The target is putative prefoldin subunit 2 from Pentapetalae: MAGKVEGDGKEPINEQAVANIYGAIRSEINQIYSKITELEMEVSEHSLVINAIQPLDPSRRCYRMIGGVLVERTIKEVLPAVQRNKEGLEEVIARLNEALEKKKKELVALHREFL

The starting design is a 69-residue minibinder: SDEVESLLREFARLLARAEKRGIRKVGENLFVAPRSDGEDDEDDEEEDRALVEALQEVIERLREALRRQ

Co-folded model of the target and the binder:
């Protein structure tokens, strides 16, 4: 009967800390997903603009608002700019999808390790 | 509000003029002008630019007024 000590074992605080981390990861996942959805709507809007102006004469006049100033452009100038902007948005979405998958893997690893 | 209603009426009036002129809004910050057919086009171009500027100003005023509501 020499002193067995059931001291300092794991406490409910350890489970609460894991639950808090789990919640934080899920919140980040939701934020990334929301941003992806927002950017996909922007890509769709750019696609509609491209579809509308692509068949037009390249010399046709456009009025574009840039930083509160109305600027006269042509389709020849605007179409490539809109296409490049759309490609940039698509690249950001791809990076966010990569970040989303990393966060999902973190969640699975946490579950496997502690649950 | 009376401000929002007045701005909506002005917006509708300007939009009708733009559509009659063949001006098309194709994006948030982009309007396409009608085809240019001849030498009188310089006066038409100034009118079209002024109309687009007026439309954008009314849209901005509407955004601000709705934010205050």
């Amino acid at each position: 009967m020499a002193g067995k000590v059931e001291g300092d074992g794991k406490e409910p605080i350890n489970e609460q800390a894991v639950a808090n981390i789990y919640g934080a990861i899920r919140s980040e996942i939701n934020q990334i997903y929301s941003k992806i959805t927002e950017l996909e709507m922007e890509v769709s809007e750019h696609s509609l603009v491209i579809n509308a102006i692509q068949p037009l004469d390249p010399s046709r006049r456009c009025y574009r608002m840039i930083g509160g100033v109305l600027v006269e452009r042509t389709i020849k100038e605007v179409l490539p700019a809109v296409q490049r902007n759309k490609e940039g948005l698509e690249e950001v979405i791809a990076r966010l999808n990569e970040a989303l998958e990393k966060k999902k893997k973190e969640l699975v690893a946490l579950h496997r390790e502690f649950l | 509000s009376d401000e929002v209603e007045s701005l909506l009426r002005e917006f509708a009036r300007l939009l009708a003029r733009a559509e009659k002129r063949g001006i098309r809004k194709v994006g948030e910050n982009l309007f396409v002008a009608p085809r240019s057919d001849g030498e009188d086009d310089e006066d038409d171009e100034e009118e079209d630019r002024a109309l687009v500027e007026a439309l954008q100003e009314v849209i901005e005023r509407l955004r601000e007024a709705l934010r205050r509501q």

The site combines a target helix (E45, V49, A52, I53), loop residues L56 and R60, and strands carrying R61 to M65, L70 and E72. The binder pairs its second strand with target R61 to M65 and lays its second helix over target Y63, M65 and L70. Every structure and change in binding here is computed, not measured. Each step mutates the best binder so far, called the template.

## Step 1: positions 45 and 48

With E to Q at position 45 and D to G at position 48, predicted binding is essentially unchanged. Both acids give up salt bridges to target R61, which suggests these are dispensable, though removing a like charge near target E72 may compensate. The template stays.

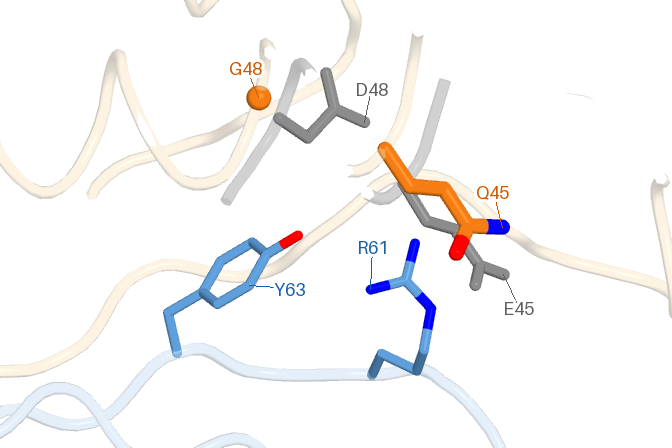
E to Q at 45 and D to G at 48 beside target R61 and Y63, with old side chains gray, new ones orange and target residues blue. Only one of the repeated predictions is pictured each time, with dashes for its possible hydrogen bonds; the text counts only contacts that most of the models share.

## Step 2: positions 27, 29 and 49

G to K at position 27, N to R at 29 and R to F at 49 leave a much weaker predicted binder, with no reliable pose. In the template, N29 hydrogen-bonds to the backbone of target M65, and R49 to that of target L70. Phenylalanine's side chain cannot make the latter bond, but any of the three mutations could be responsible.

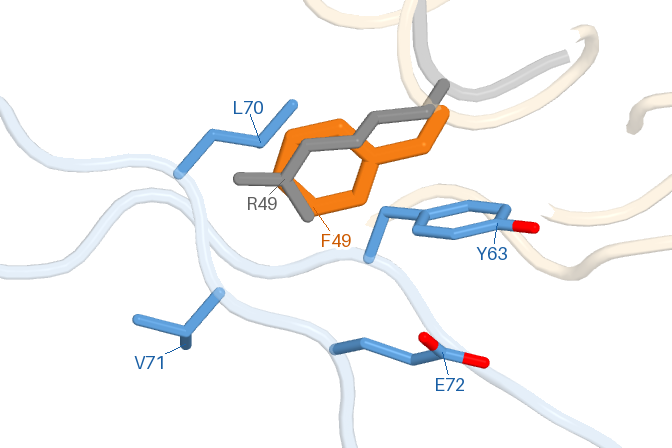
R to F at 49, with target Y63, L70, V71 and E72.

## Step 3: positions 35 and 56

The variant with R to E at position 35 and Q to F at 56 is predicted to outperform the template, and replaces it. E35 forms a salt bridge with target R60, where two positive charges previously met. Q56 touched only target M65, while F56 also reaches target R64 and L70. Charge pairing and hydrophobic burial may both contribute.

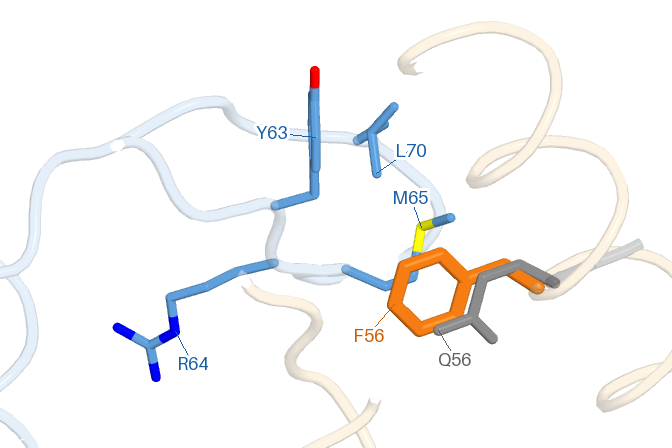
Q to F at 56, with target Y63, R64, M65 and L70.

## Step 4: position 30

Here's the takeaway for L to K at position 30: predicted binding deteriorates sharply. L30 rests against target C62 and R64, whereas the lysine variant has no dependable pose. A partly buried positive charge beside an arginine is probably too costly.

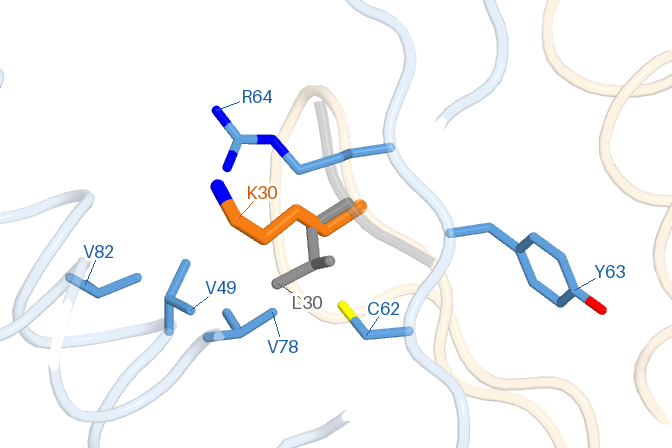
L to K at 30, with target V49, C62, R64 and neighbors.

## Step 5: positions 32 and 34

So, V to Y at position 32 plus P to Q at 34 versus the template: the variant is expected to bind more weakly. V32 touches target L56 and R60, but Y32 keeps only L56, and binder A33 loses its packing against target Y63. The ring may fit poorly, or losing proline may loosen the loop.

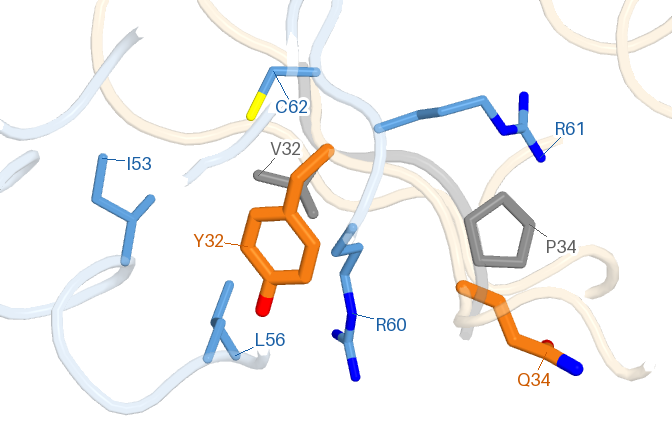
V to Y at 32 and P to Q at 34, with target L56, R60 and R61.

## Step 6: position 24

Introducing R to W at position 24 leaves modelled binding about the same. Tryptophan settles against target A52 and L56, which arginine only grazed. However, binder V26 loses target A52, so the new packing may merely replace old packing. The mutation is not kept.

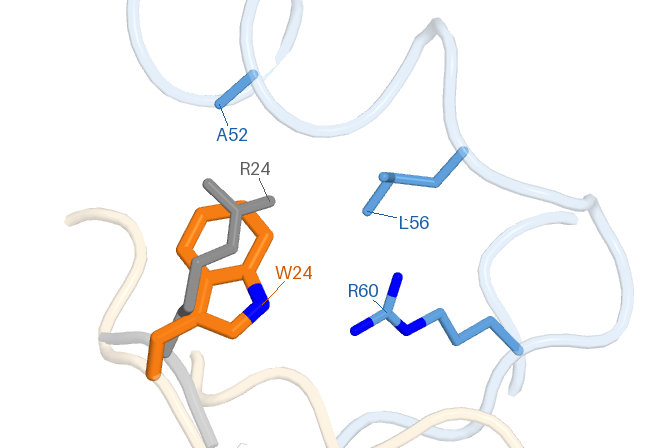
R to W at 24, with target A52, L56 and R60.

## Step 7: positions 32, 33 and 48

V to L at position 32, A to P at 33 and D to N at 48 make a weaker predicted binder. L32 trades target R60 for C62, and position 48 contributes little either way. Proline has no backbone NH, so A33's backbone hydrogen bond with target R61 disappears. That is a plausible cause, though not an isolated one.

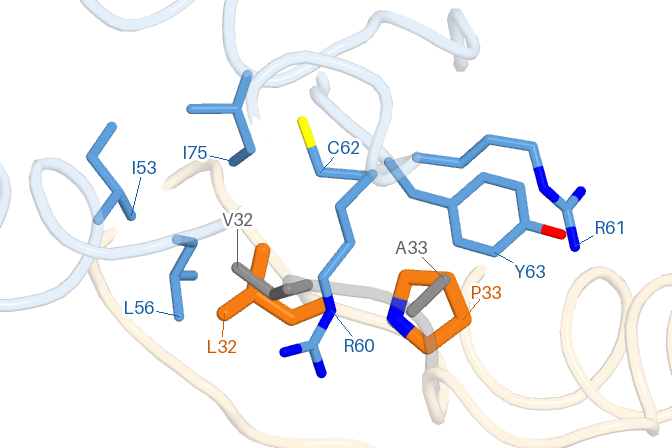
A to P at 33 and V to L at 32, with target L56 and R60 to Y63.

## Step 8: position 52

The V to W variant at position 52 performs far worse than the template in the prediction. V52 sits against target Y63, and with tryptophan no convincing complex emerges. There is probably no room for so large a ring between helix and target.

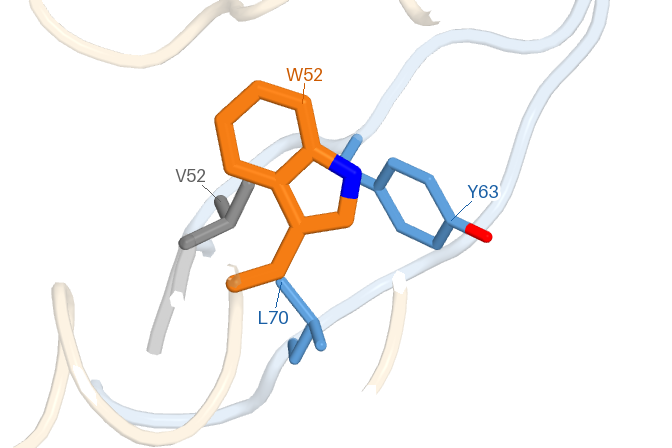
V to W at 52, with target Y63 and L70.

## Step 9: positions 31 and 49

For F to L at position 31 with R to G at 49, predicted binding declines. L31 preserves the backbone bond and packing with target Y63. Glycine, however, gives up R49's packing on target Y63 and L70, its hydrogen bond to L70 and its salt bridge with target E72, making it the likelier cause.

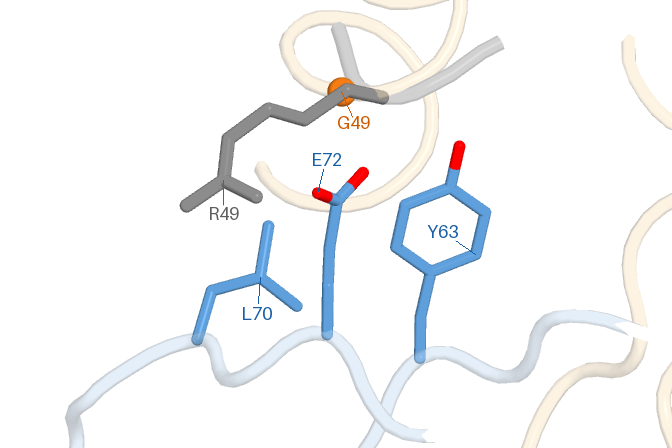
R to G at 49, with target Y63, L70 and E72.

## Step 10: positions 31, 32 and 52

Combine F to M at position 31, V to D at 32 and V to F at 52, and expected binding is far weaker, with no trustworthy pose. Aspartate puts a charge where valine met target L56, while positions 31 and 52 both bordered target Y63. Their effects cannot be separated.

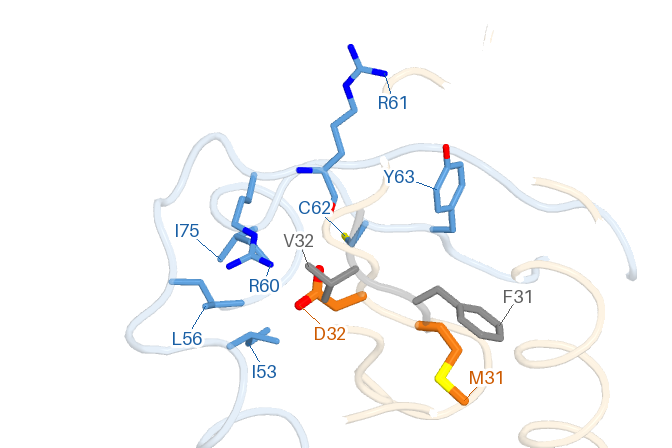
V to D at 32 and F to M at 31, with target L56 and R60 to Y63.

## Step 11: position 30

When L to V is introduced at position 30, predicted binding improves, giving a new template. The side chain shifts from target C62 to V49 and keeps R64, while binder E28 gains a backbone hydrogen bond to target E45. Valine stays hydrophobic and favors strands, so it may seat this edge better.

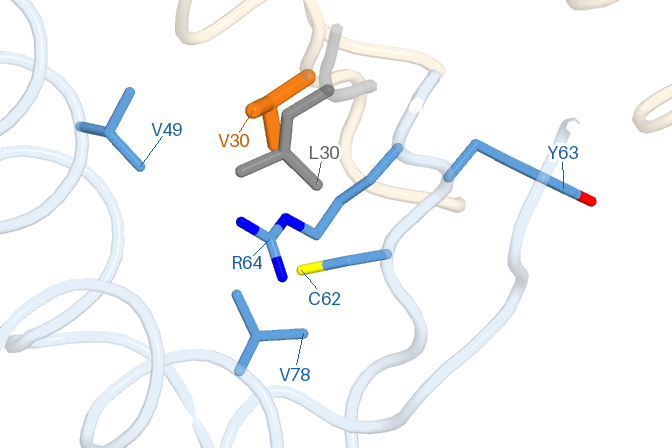
L to V at 30, with target V49, C62, R64 and neighbors.

## Step 12: positions 26, 33 and 56

V to I at position 26, A to V at 33 and F to M at 56 yield a far weaker predicted binder that lacks a reliable pose. The first two add bulk against target A52 and Y63 respectively, and the third removes the ring covering target M65 and L70. Any of them might matter.

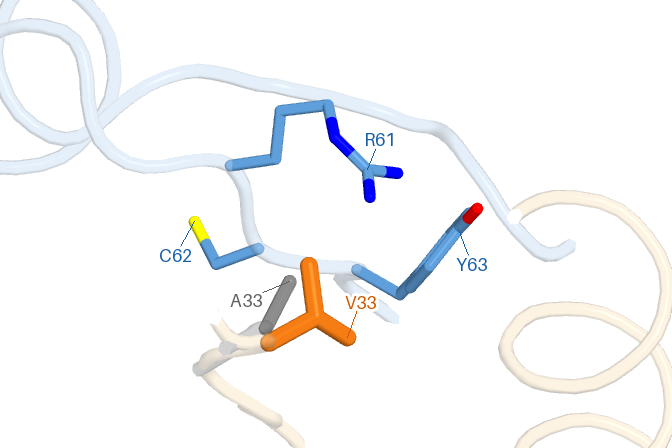
A to V at 33, with target R61, C62 and Y63.

## Step 13: position 33

The A to I variant at position 33 is computed to perform far worse than the template. Isoleucine keeps alanine's contacts, but binder V30 loses target V49, F31 loses its packing on target Y63, and R49 loses target E72. The larger side chain seems to push its neighbors out of place.

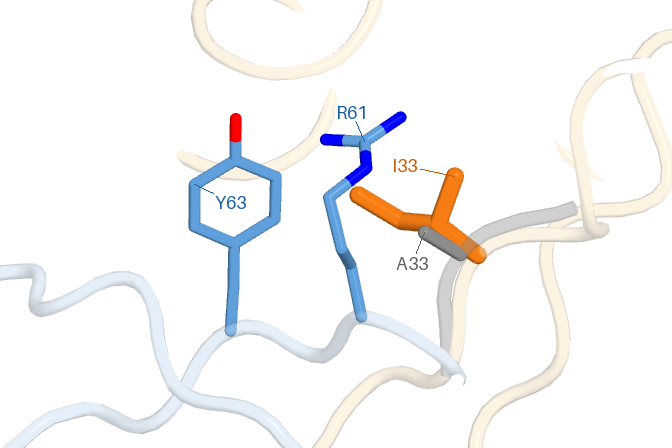
A to I at 33, with target R61 and Y63.

## Step 14: positions 32, 63 and 66

The takeaway for V to L at position 32, R to K at 63 and L to R at 66: predicted binding improves, and all three enter the template. V32 had been touching only target L56, and L32 reaches R60 too. Binder positions 63 and 66 make no lasting target contact, so leucine is the natural suspect, but indirect effects remain possible.

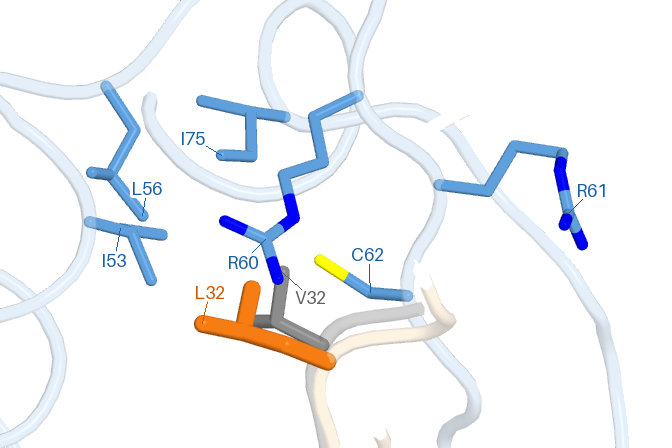
V to L at 32, with target I53, L56, R60 and neighbors.

## Step 15: positions 32, 39 and 56

With L to K at position 32, E to Y at 39 and F to Y at 56, the variant is expected to bind far more weakly, and no pose is credible. E39 had no stable contact. The other mutations bring a charge toward target L56 and R60 and a hydroxyl toward target M65 and L70, and either could disrupt hydrophobic packing.

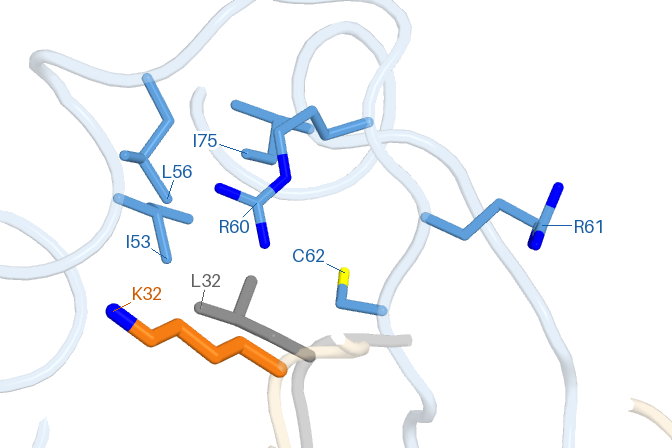
L to K at 32, with target I53, L56, R60 and neighbors.

## Step 16: positions 28, 37 and 45

Introducing E to N at position 28, D to H at 37 and E to R at 45 leaves predicted binding level, so the template stays. N28 keeps the hydrogen bond to target E45 without the like charge, and H37 has no lasting contact. Binder R45 pairs with target E72 but also approaches target R61, so attraction and repulsion may cancel.

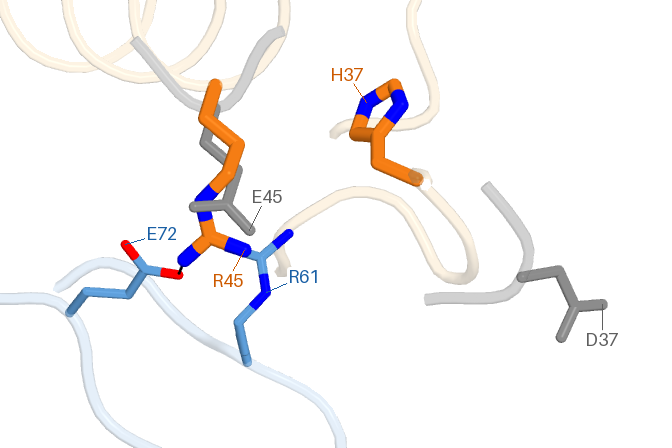
E to R at 45 and D to H at 37, with target R61 and E72.

## Step 17: positions 11 and 29

F to L at position 11 and N to V at 29 leave a weaker predicted binder. V29 loses the backbone hydrogen bond with target M65, perhaps because valine suits this loop less well than asparagine. Position 11 makes no steady target contact but could affect the fold.

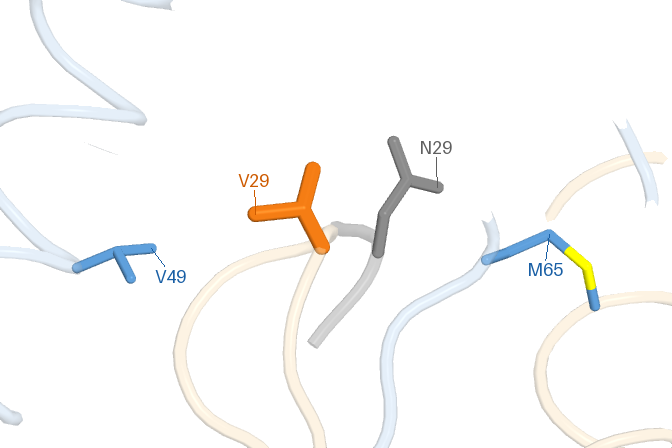
N to V at 29, with target V49 and M65.

## The resulting design

The best design comes from step 14 and carries the mutations of steps 3, 11 and 14. It is predicted to bind far better than the start, with a confidently modelled interface: SDEVESLLREFARLLARAEKRGIRKVGENVFLAPESDGEDDEDDEEEDRALVEALFEVIERLKEARRRQ

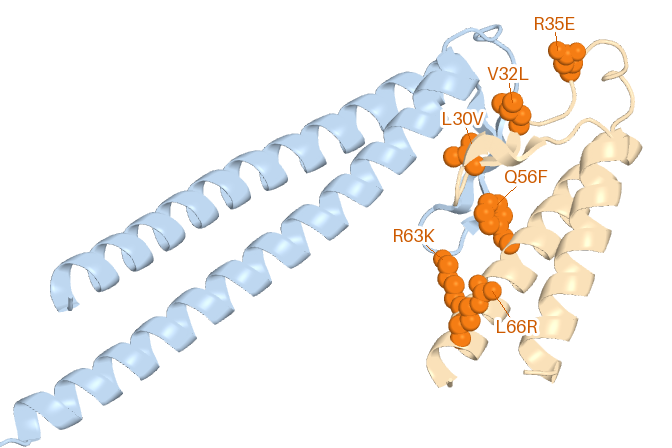
The final complex, with the target pale blue, the binder pale orange and side chains that differ from the start as orange spheres.

## What this target wants

The predictions favor a binder edge whose backbone pairs with target M65, Y63 and R61 through N29, F31 and A33. Along it, they favor valine at 30, an aliphatic residue at 32 and tiny alanine at 33. On the helix, they favor R49 and a compact V52 against target Y63 and L70. F56 over target M65 and L70 and E35 opposite target R60 are favored as a pair.

They disfavor lysine at 30 and large side chains at 33 or 52. On the less certain evidence of combined mutations, they also argue against charge at 32, proline at 33 and replacing N29 or R49. Binder positions 24, 45 and 48 appear tolerant, with no predicted gain from the changes tried.